# A minibinder along a strand of a leucine-rich repeat protein

The starting design is an 83-residue minibinder that lays its second strand alongside a strand of its target, a leucine-rich repeat domain-containing protein from Prolixibacter.

Target sequence: MKLIFTLIFSLATLIAYGQEKRPGIFYGDAQYGTDHYILDLSWEGLRNFPVQALSPTIRVLILDHNNLTEIPNNITAMKNLRTLSLRDNDLQSVNKVLDLCDNLEELYLSDNPNLTELPYTLSNCKKLKLIDVSNTGIHQPPAWLRGMKQLYYFKYTKIVSGDKKK

Starting binder: MLSEESKKALERALIRLIEKFPDEDIVVPIDLGDSIVLFSIPKEKAEEAKNPKFLREFLKFVYEQITEEQLKKTIEKIEKAIE

Folding the sequences together gives this model.
Amino acid sequence: MKLIFTLIFSLATLIAYGQEKRPGIFYGDAQYGTDHYILDLSWEGLRNFPVQALSPTIRVLILDHNNLTEIPNNITAMKNLRTLSLRDNDLQSVNKVLDLCDNLEELYLSDNPNLTELPYTLSNCKKLKLIDVSNTGIHQPPAWLRGMKQLYYFKYTKIVSGDKKK
Amino acid sequence: MLSEESKKALERALIRLIEKFPDEDIVVPIDLGDSIVLFSIPKEKAEEAKNPKFLREFLKFVYEQITEEQLKKTIEKIEKAIE
Repeated sequence: MKLIFTLIFSLATLIAYGQEKRPGIFYGDAQYGTDHYILDLSWEGLRNFPVQALSPTIRVLILDHNNLTEIPNNITAMKNLRTLSLRDNDLQSVNKVLDLCDNLEELYLSDNPNLTELPYTLSNCKKLKLIDVSNTGIHQPPAWLRGMKQLYYFKYTKIVSGDKKK
Repeated sequence: MLSEESKKALERALIRLIEKFPDEDIVVPIDLGDSIVLFSIPKEKAEEAKNPKFLREFLKFVYEQITEEQLKKTIEKIEKAIE
């Protein structure tokens, strides 16, 4: 059952990716003239990272609106990754090895209600300039965030107003 | 939809804040109601951030989410900090 689902999703992903059907999300390098830098797998019902579809040339990986629970160690193979979007998933943690994606600039983690903390190793991401953890269990910036001189945007959700029961 | 005048007003206020505190890292909490955006300008980026086109690009995600009233309140907080 699981293998069959994985195979079906992989084929659908390859068809969509191979057709370059996302010109509206194209952030291509004009020198190389391609939108193969962007892989959008949103709304694919994924429960596992699609490691077979990942390529080291991808700069933007969109996995929004899936059922992913974790980021696997294999993410470190994506050496050119600049944007990782995991909005509206079931993440319980962010893998501490994500700092080995040396080019990571933007991290979208909103709408992961079971995500309660970020690994301090994100402070090693020298290019990380945007983090969004709104609608998660993270209700304040972590203390190590102030050491990230390149970070200009950090979004989080306040504790609900009924929380005035201090 | 935010007016161009309102966007420019926030950008000018941020530039004035940077100019007032040129040797400090600046963090501006922007209250969006249910959420807060911490908008940060480290002192090493102060010259770059005085360019309004640069600020406009960095604030695009804020402008997509903020109301005119929330933007006005943010400007008031910046102006009070400059006083």

All structures and outcomes here are computed rather than measured, and real binding may differ.

Binder residues Ile36, Leu38 and Ser40 pair, backbone to backbone, with target Tyr156, Phe154 and Tyr152. At either end, binder Asp25 and Asp31 form salt bridges with target Lys149 and Lys158. The binder's third helix rests against target Leu130, Tyr152, Tyr153 and Lys155. Each variant is made from, and compared with, the incumbent, the best design so far.

## The strands and loop near target Lys158

If Ser35→Arg were adopted in the binder's second strand, would it be worth keeping?

Result: No, predicted binding declines sharply. Serine rests against target Lys155, whereas the arginine variant cannot be placed reliably on the target. A long, positive side chain beside that lysine plausibly brings crowding and repulsion, though there is no dependable pose to check.

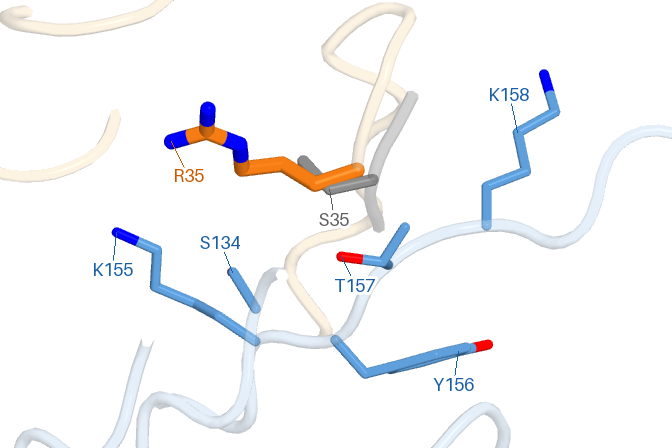
Ser35→Arg, with the old side chain gray, the new one orange, and target residues including Lys155 and Lys158 blue. Dashes in these pictures mark polar contacts in a single prediction; the text follows the consensus of the predictions, so the two can differ.

What verdict would you give Ile36→Lys, one step along the strand?

Result: Unfavourable; modelled binding goes down a long way. Like isoleucine, lysine pairs with the backbone of target Tyr156 and lies against Tyr156 and Lys158, so the contacts do not explain the loss. Trading a hydrophobic, strand-favouring residue for a positive charge near Lys158 may be the cost.

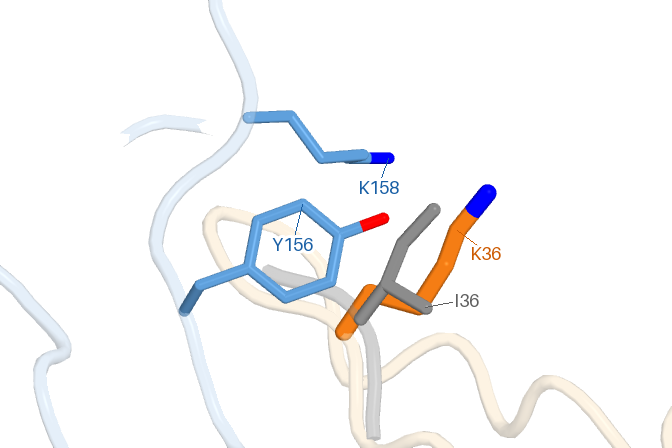
Ile36→Lys beside target Tyr156 and Lys158.

How about Ile36→Val at the same position: is it worth it?

Result: Not for binding; little change is expected. Valine keeps the backbone pairing and the contacts with target Tyr156 and Lys158. It shares isoleucine's branched, hydrophobic character, which lysine lacks, and that seems to matter more than the extra carbon. Ile36 stays.

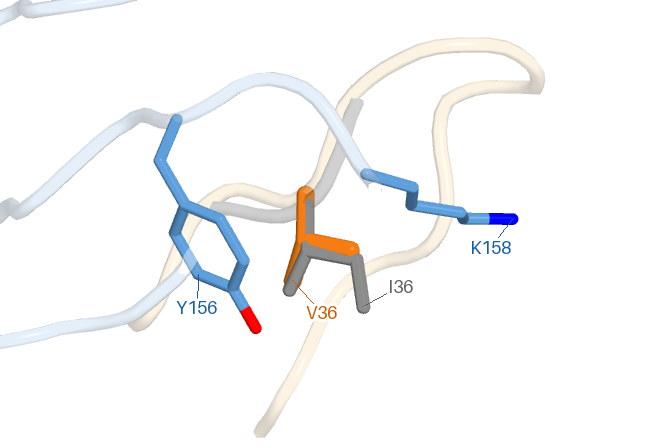
Ile36→Val beside target Tyr156 and Lys158.

Would Asp34→Asn, in the loop before this strand, bind any differently from the incumbent?

Result: No, essentially no differently, by prediction. Either residue hydrogen-bonds to target Lys158 through the backbone, which probably explains why removing the side chain's charge matters so little. Asp34 stays.

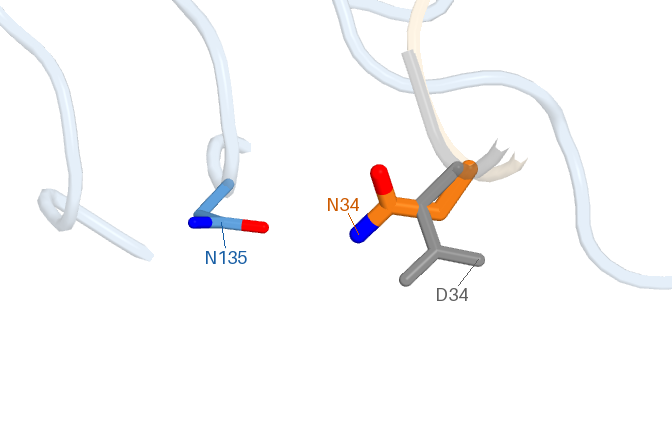
Asp34→Asn near target Asn135, with the old binder laid onto the new pose.

Does Asp31→Gly, in the first strand, make this binder stickier?

Result: No, it is predicted to be far less sticky. The salt bridge to target Lys158 disappears, as does binder Gly33's hydrogen bond to that lysine. The binder shifts, and new contacts with target Thr157 and Tyr153 apparently fail to compensate. Glycine's flexibility may also loosen the strand.

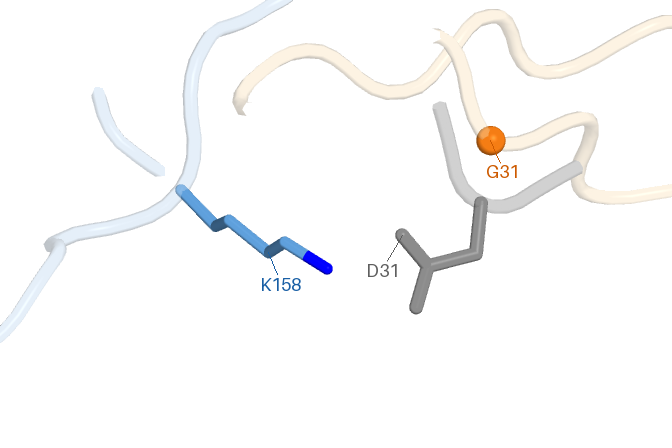
Asp31→Gly beside target Lys158.

If Asp31→Lys were adopted instead, would it be worth keeping?

Result: No, computed binding declines, though less than with glycine. Again target Lys158 loses its links to binder positions 31 and 33, while binder Ser35 gains a hydrogen bond to target Thr157. The shared loss suggests that the salt bridge matters; lysine may simply support the strand better than glycine. The starting design remains the incumbent.

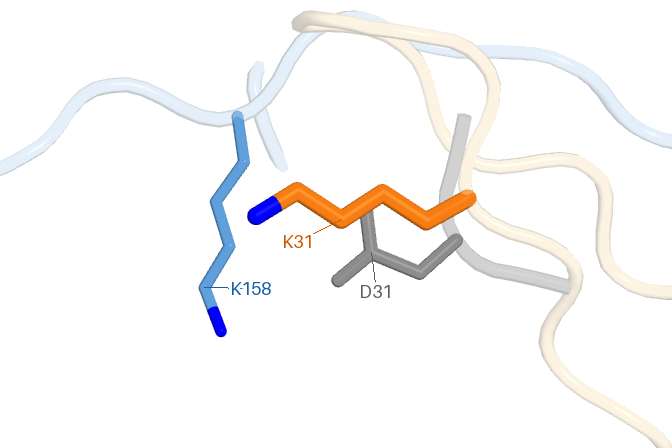
Asp31→Lys beside target Lys158.

## Around target Lys149 and Tyr152

What verdict would you give Pro42→Ala, in the loop after the binder's second strand?

Result: Favourable; predicted binding goes up. Alanine touches target Lys149 as proline does, and neighbouring binder Ile41 now meets target Tyr152. Removing proline's ring may free the backbone to settle against the target. This variant becomes the incumbent.

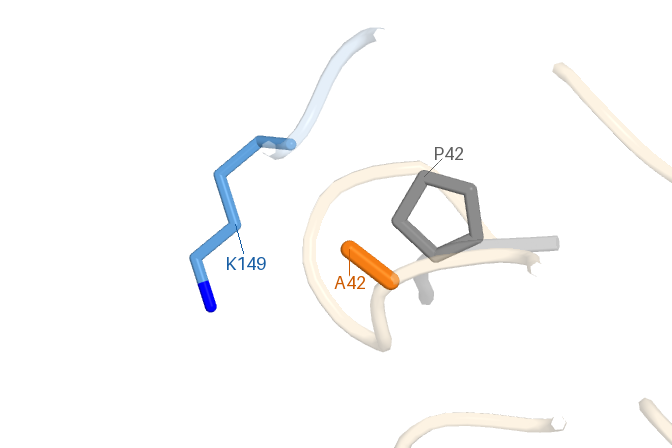
Pro42→Ala beside target Lys149.

Consider Phe58→Arg in the binder's third helix. Is it worth it?

Result: Probably, yes; a gain in binding is predicted. Both side chains lie against target Tyr152, and binder Ile41's contact there is lost, so the contacts offer no clear explanation. Arginine can interact favourably with an aromatic ring while tolerating water, which may suit this spot. The incumbent now carries Ala42 and Arg58.

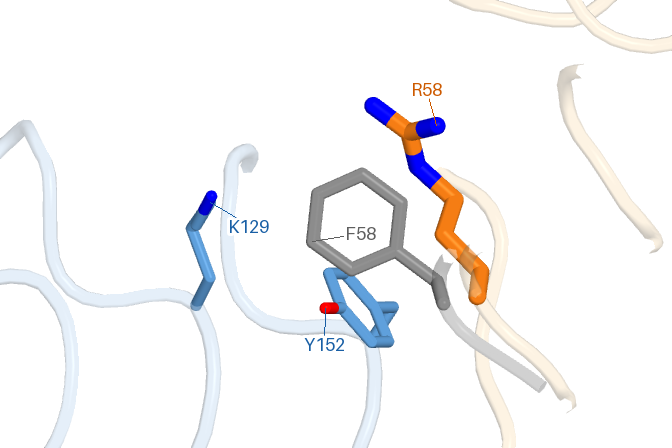
Phe58→Arg with target Lys129 and Tyr152.

Would Ser40→Met, in the second strand, bind any differently from this incumbent?

Result: Yes, it is expected to bind more weakly. In the incumbent, serine hydrogen-bonds to the backbone of target Leu151. Methionine gives that up, keeps the strand pairing, and touches target Leu145 and the stretch from Leu151 to Phe154. Elsewhere, binder Ser35 loses touch with target Lys155, and binder Arg58 approaches the like charge of target Lys129. The bulk may unsettle the fit, so more contact need not help.

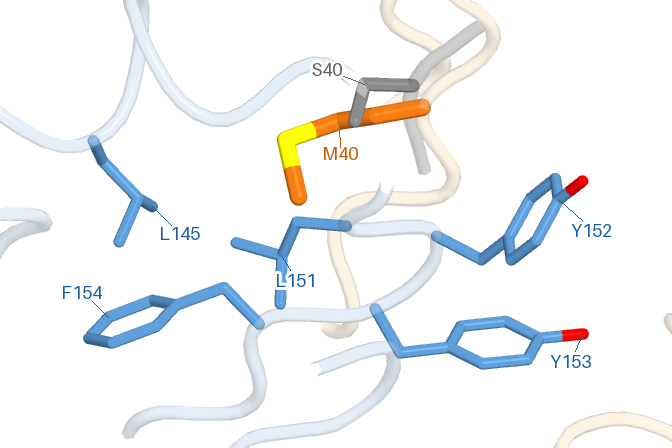
Ser40→Met among target Leu145, Leu151, Tyr152, Tyr153 and Phe154.

## The helix beside target Lys155

Does Gln65→Asn, further along the third helix, make the binder stickier?

Result: No, it is modelled as less sticky. Glutamine hydrogen-bonds to target Tyr153 and Lys155, while asparagine only grazes the lysine. The amide is the same but the side chain is one carbon shorter, which points to insufficient reach.

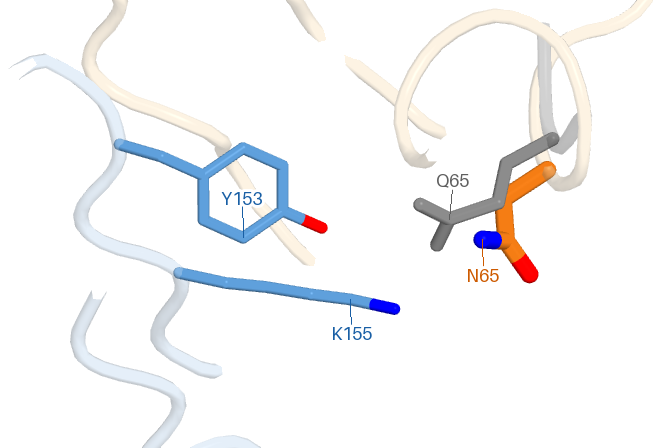
Gln65→Asn with target Tyr153 and Lys155.

If Gln65→His were adopted, would it be worth keeping?

Result: No, predicted binding declines. Histidine also loses glutamine's hydrogen bonds and makes only glancing contact with target Lys155. Its rigid ring presumably cannot put a polar atom where glutamine does.

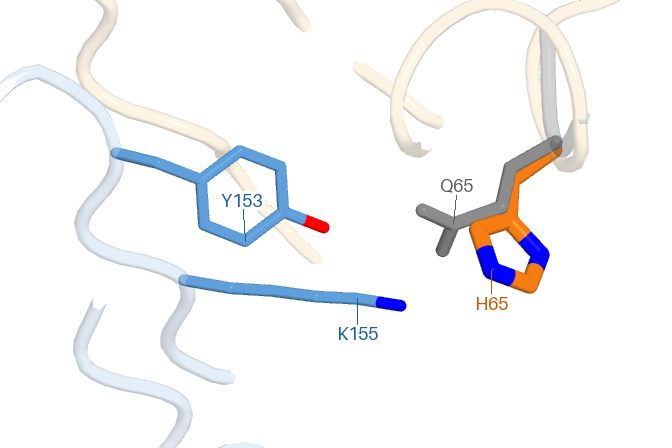
Gln65→His with target Tyr153 and Lys155.

What verdict would you give Gln65→Glu?

Result: Neutral; computed binding is about flat. Glutamate matches glutamine's length and forms a salt bridge with target Lys155, although the hydrogen bond to target Tyr153 goes. Together, the mutations here suggest that a firm polar link to Lys155 is what counts. Gln65 stays.

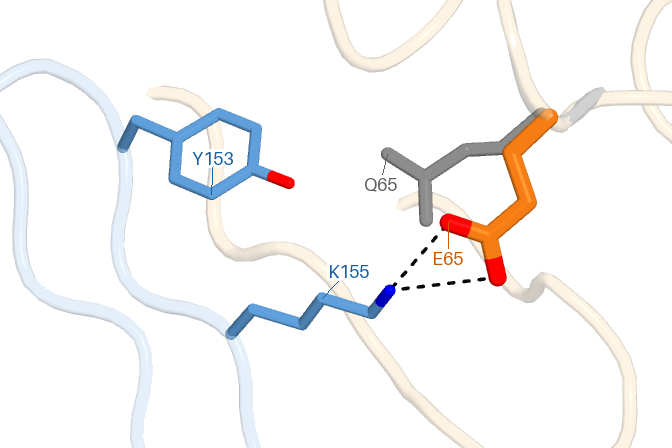
Gln65→Glu with target Tyr153 and Lys155.

## Along target Gln150 to Tyr153

How about Lys45→Ala, in the binder loop beyond Ala42: is it worth it?

Result: Not for binding; no real change is expected. Lysine lies against target Gln150 and hydrogen-bonds to it, whereas alanine makes no lasting contact. A flexible side chain's hydrogen bond may gain little over bonding to water. Lys45 stays.

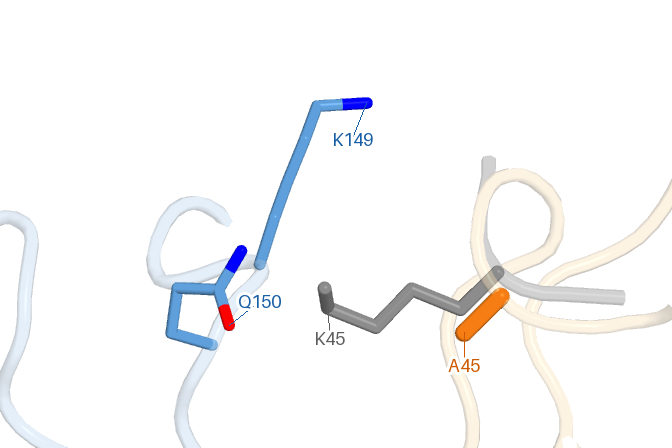
Lys45→Ala near target Lys149 and Gln150.

Would Ser40→Ala, back in the second strand, bind any differently from the incumbent?

Result: No, the prediction is about the same. Alanine loses the hydrogen bond to target Leu151 but keeps the backbone pairing with target Tyr152 and nestles against it, while binder Leu38 gains contact with target Phe154. Serine's hydroxyl thus looks dispensable, making size the likelier problem with methionine. Ser40 stays.

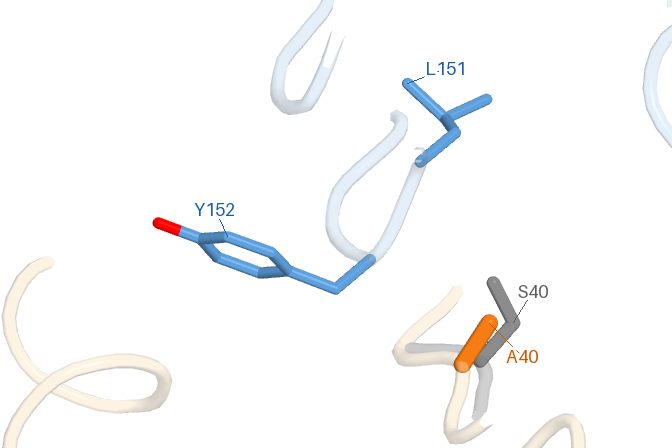
Ser40→Ala beside target Leu151 and Tyr152.

Does Val62→Ile, in the third helix, make the binder stickier?

Result: No, it is predicted to be about equally sticky. Both hydrophobic side chains rest against target Tyr153, and the added carbon finds no new partner. Val62 stays.

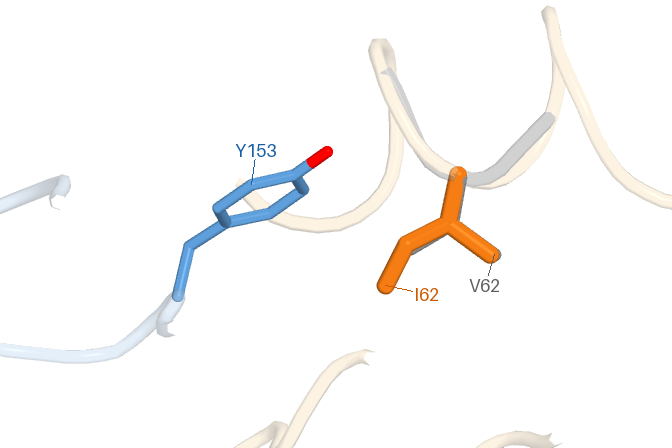
Val62→Ile beside target Tyr153.

If Ser40→Glu were adopted in the second strand, would it be worth keeping?

Result: No, modelled binding declines steeply. Backbone pairing with target Tyr152 survives, but the hydrogen bond to target Leu151 goes, and binder Arg58 again nears target Lys129. Since alanine manages without that bond, the likelier cause is bulk, compounded by an unpaired charge among largely hydrophobic neighbours. The incumbent stands.

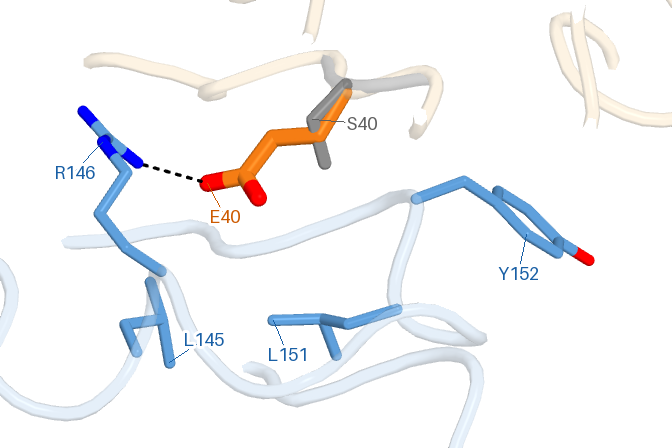
Ser40→Glu with target Leu145, Arg146, Leu151 and Tyr152.

## The whole interface

The best design overall carries Pro42→Ala and Phe58→Arg. It is predicted to bind far better than the starting design, with a confidently modelled interface.

Final binder: MLSEESKKALERALIRLIEKFPDEDIVVPIDLGDSIVLFSIAKEKAEEAKNPKFLRERLKFVYEQITEEQLKKTIEKIEKAIE

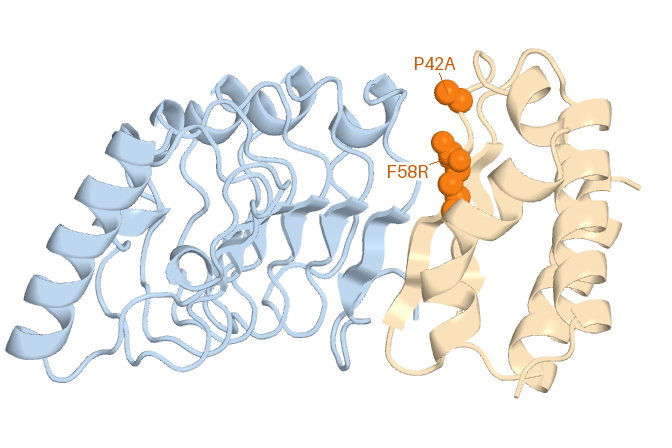
The final complex, with the target pale blue, the binder pale orange, and the changed side chains, Ala42 and Arg58, as orange spheres.

What, then, does this target want? The predictions favour a binder strand paired through positions 36, 38 and 40 with target Tyr156, Phe154 and Tyr152. Along it, they prefer serine to arginine at 35, branched hydrophobic isoleucine or valine at 36, and small serine or alanine at 40. Binder Asp31 appears to anchor target Lys158, and position 65 needs the reach of glutamine or glutamate to engage target Lys155. Alanine is favoured over proline at 42, and arginine over phenylalanine at 58, while positions 34, 45 and 62 tolerate the mutations tried.

The predictions argue against positive charges at binder positions 31, 35 and 36, near the target's lysines, and against glycine at 31, long side chains at 40, and asparagine or histidine at 65.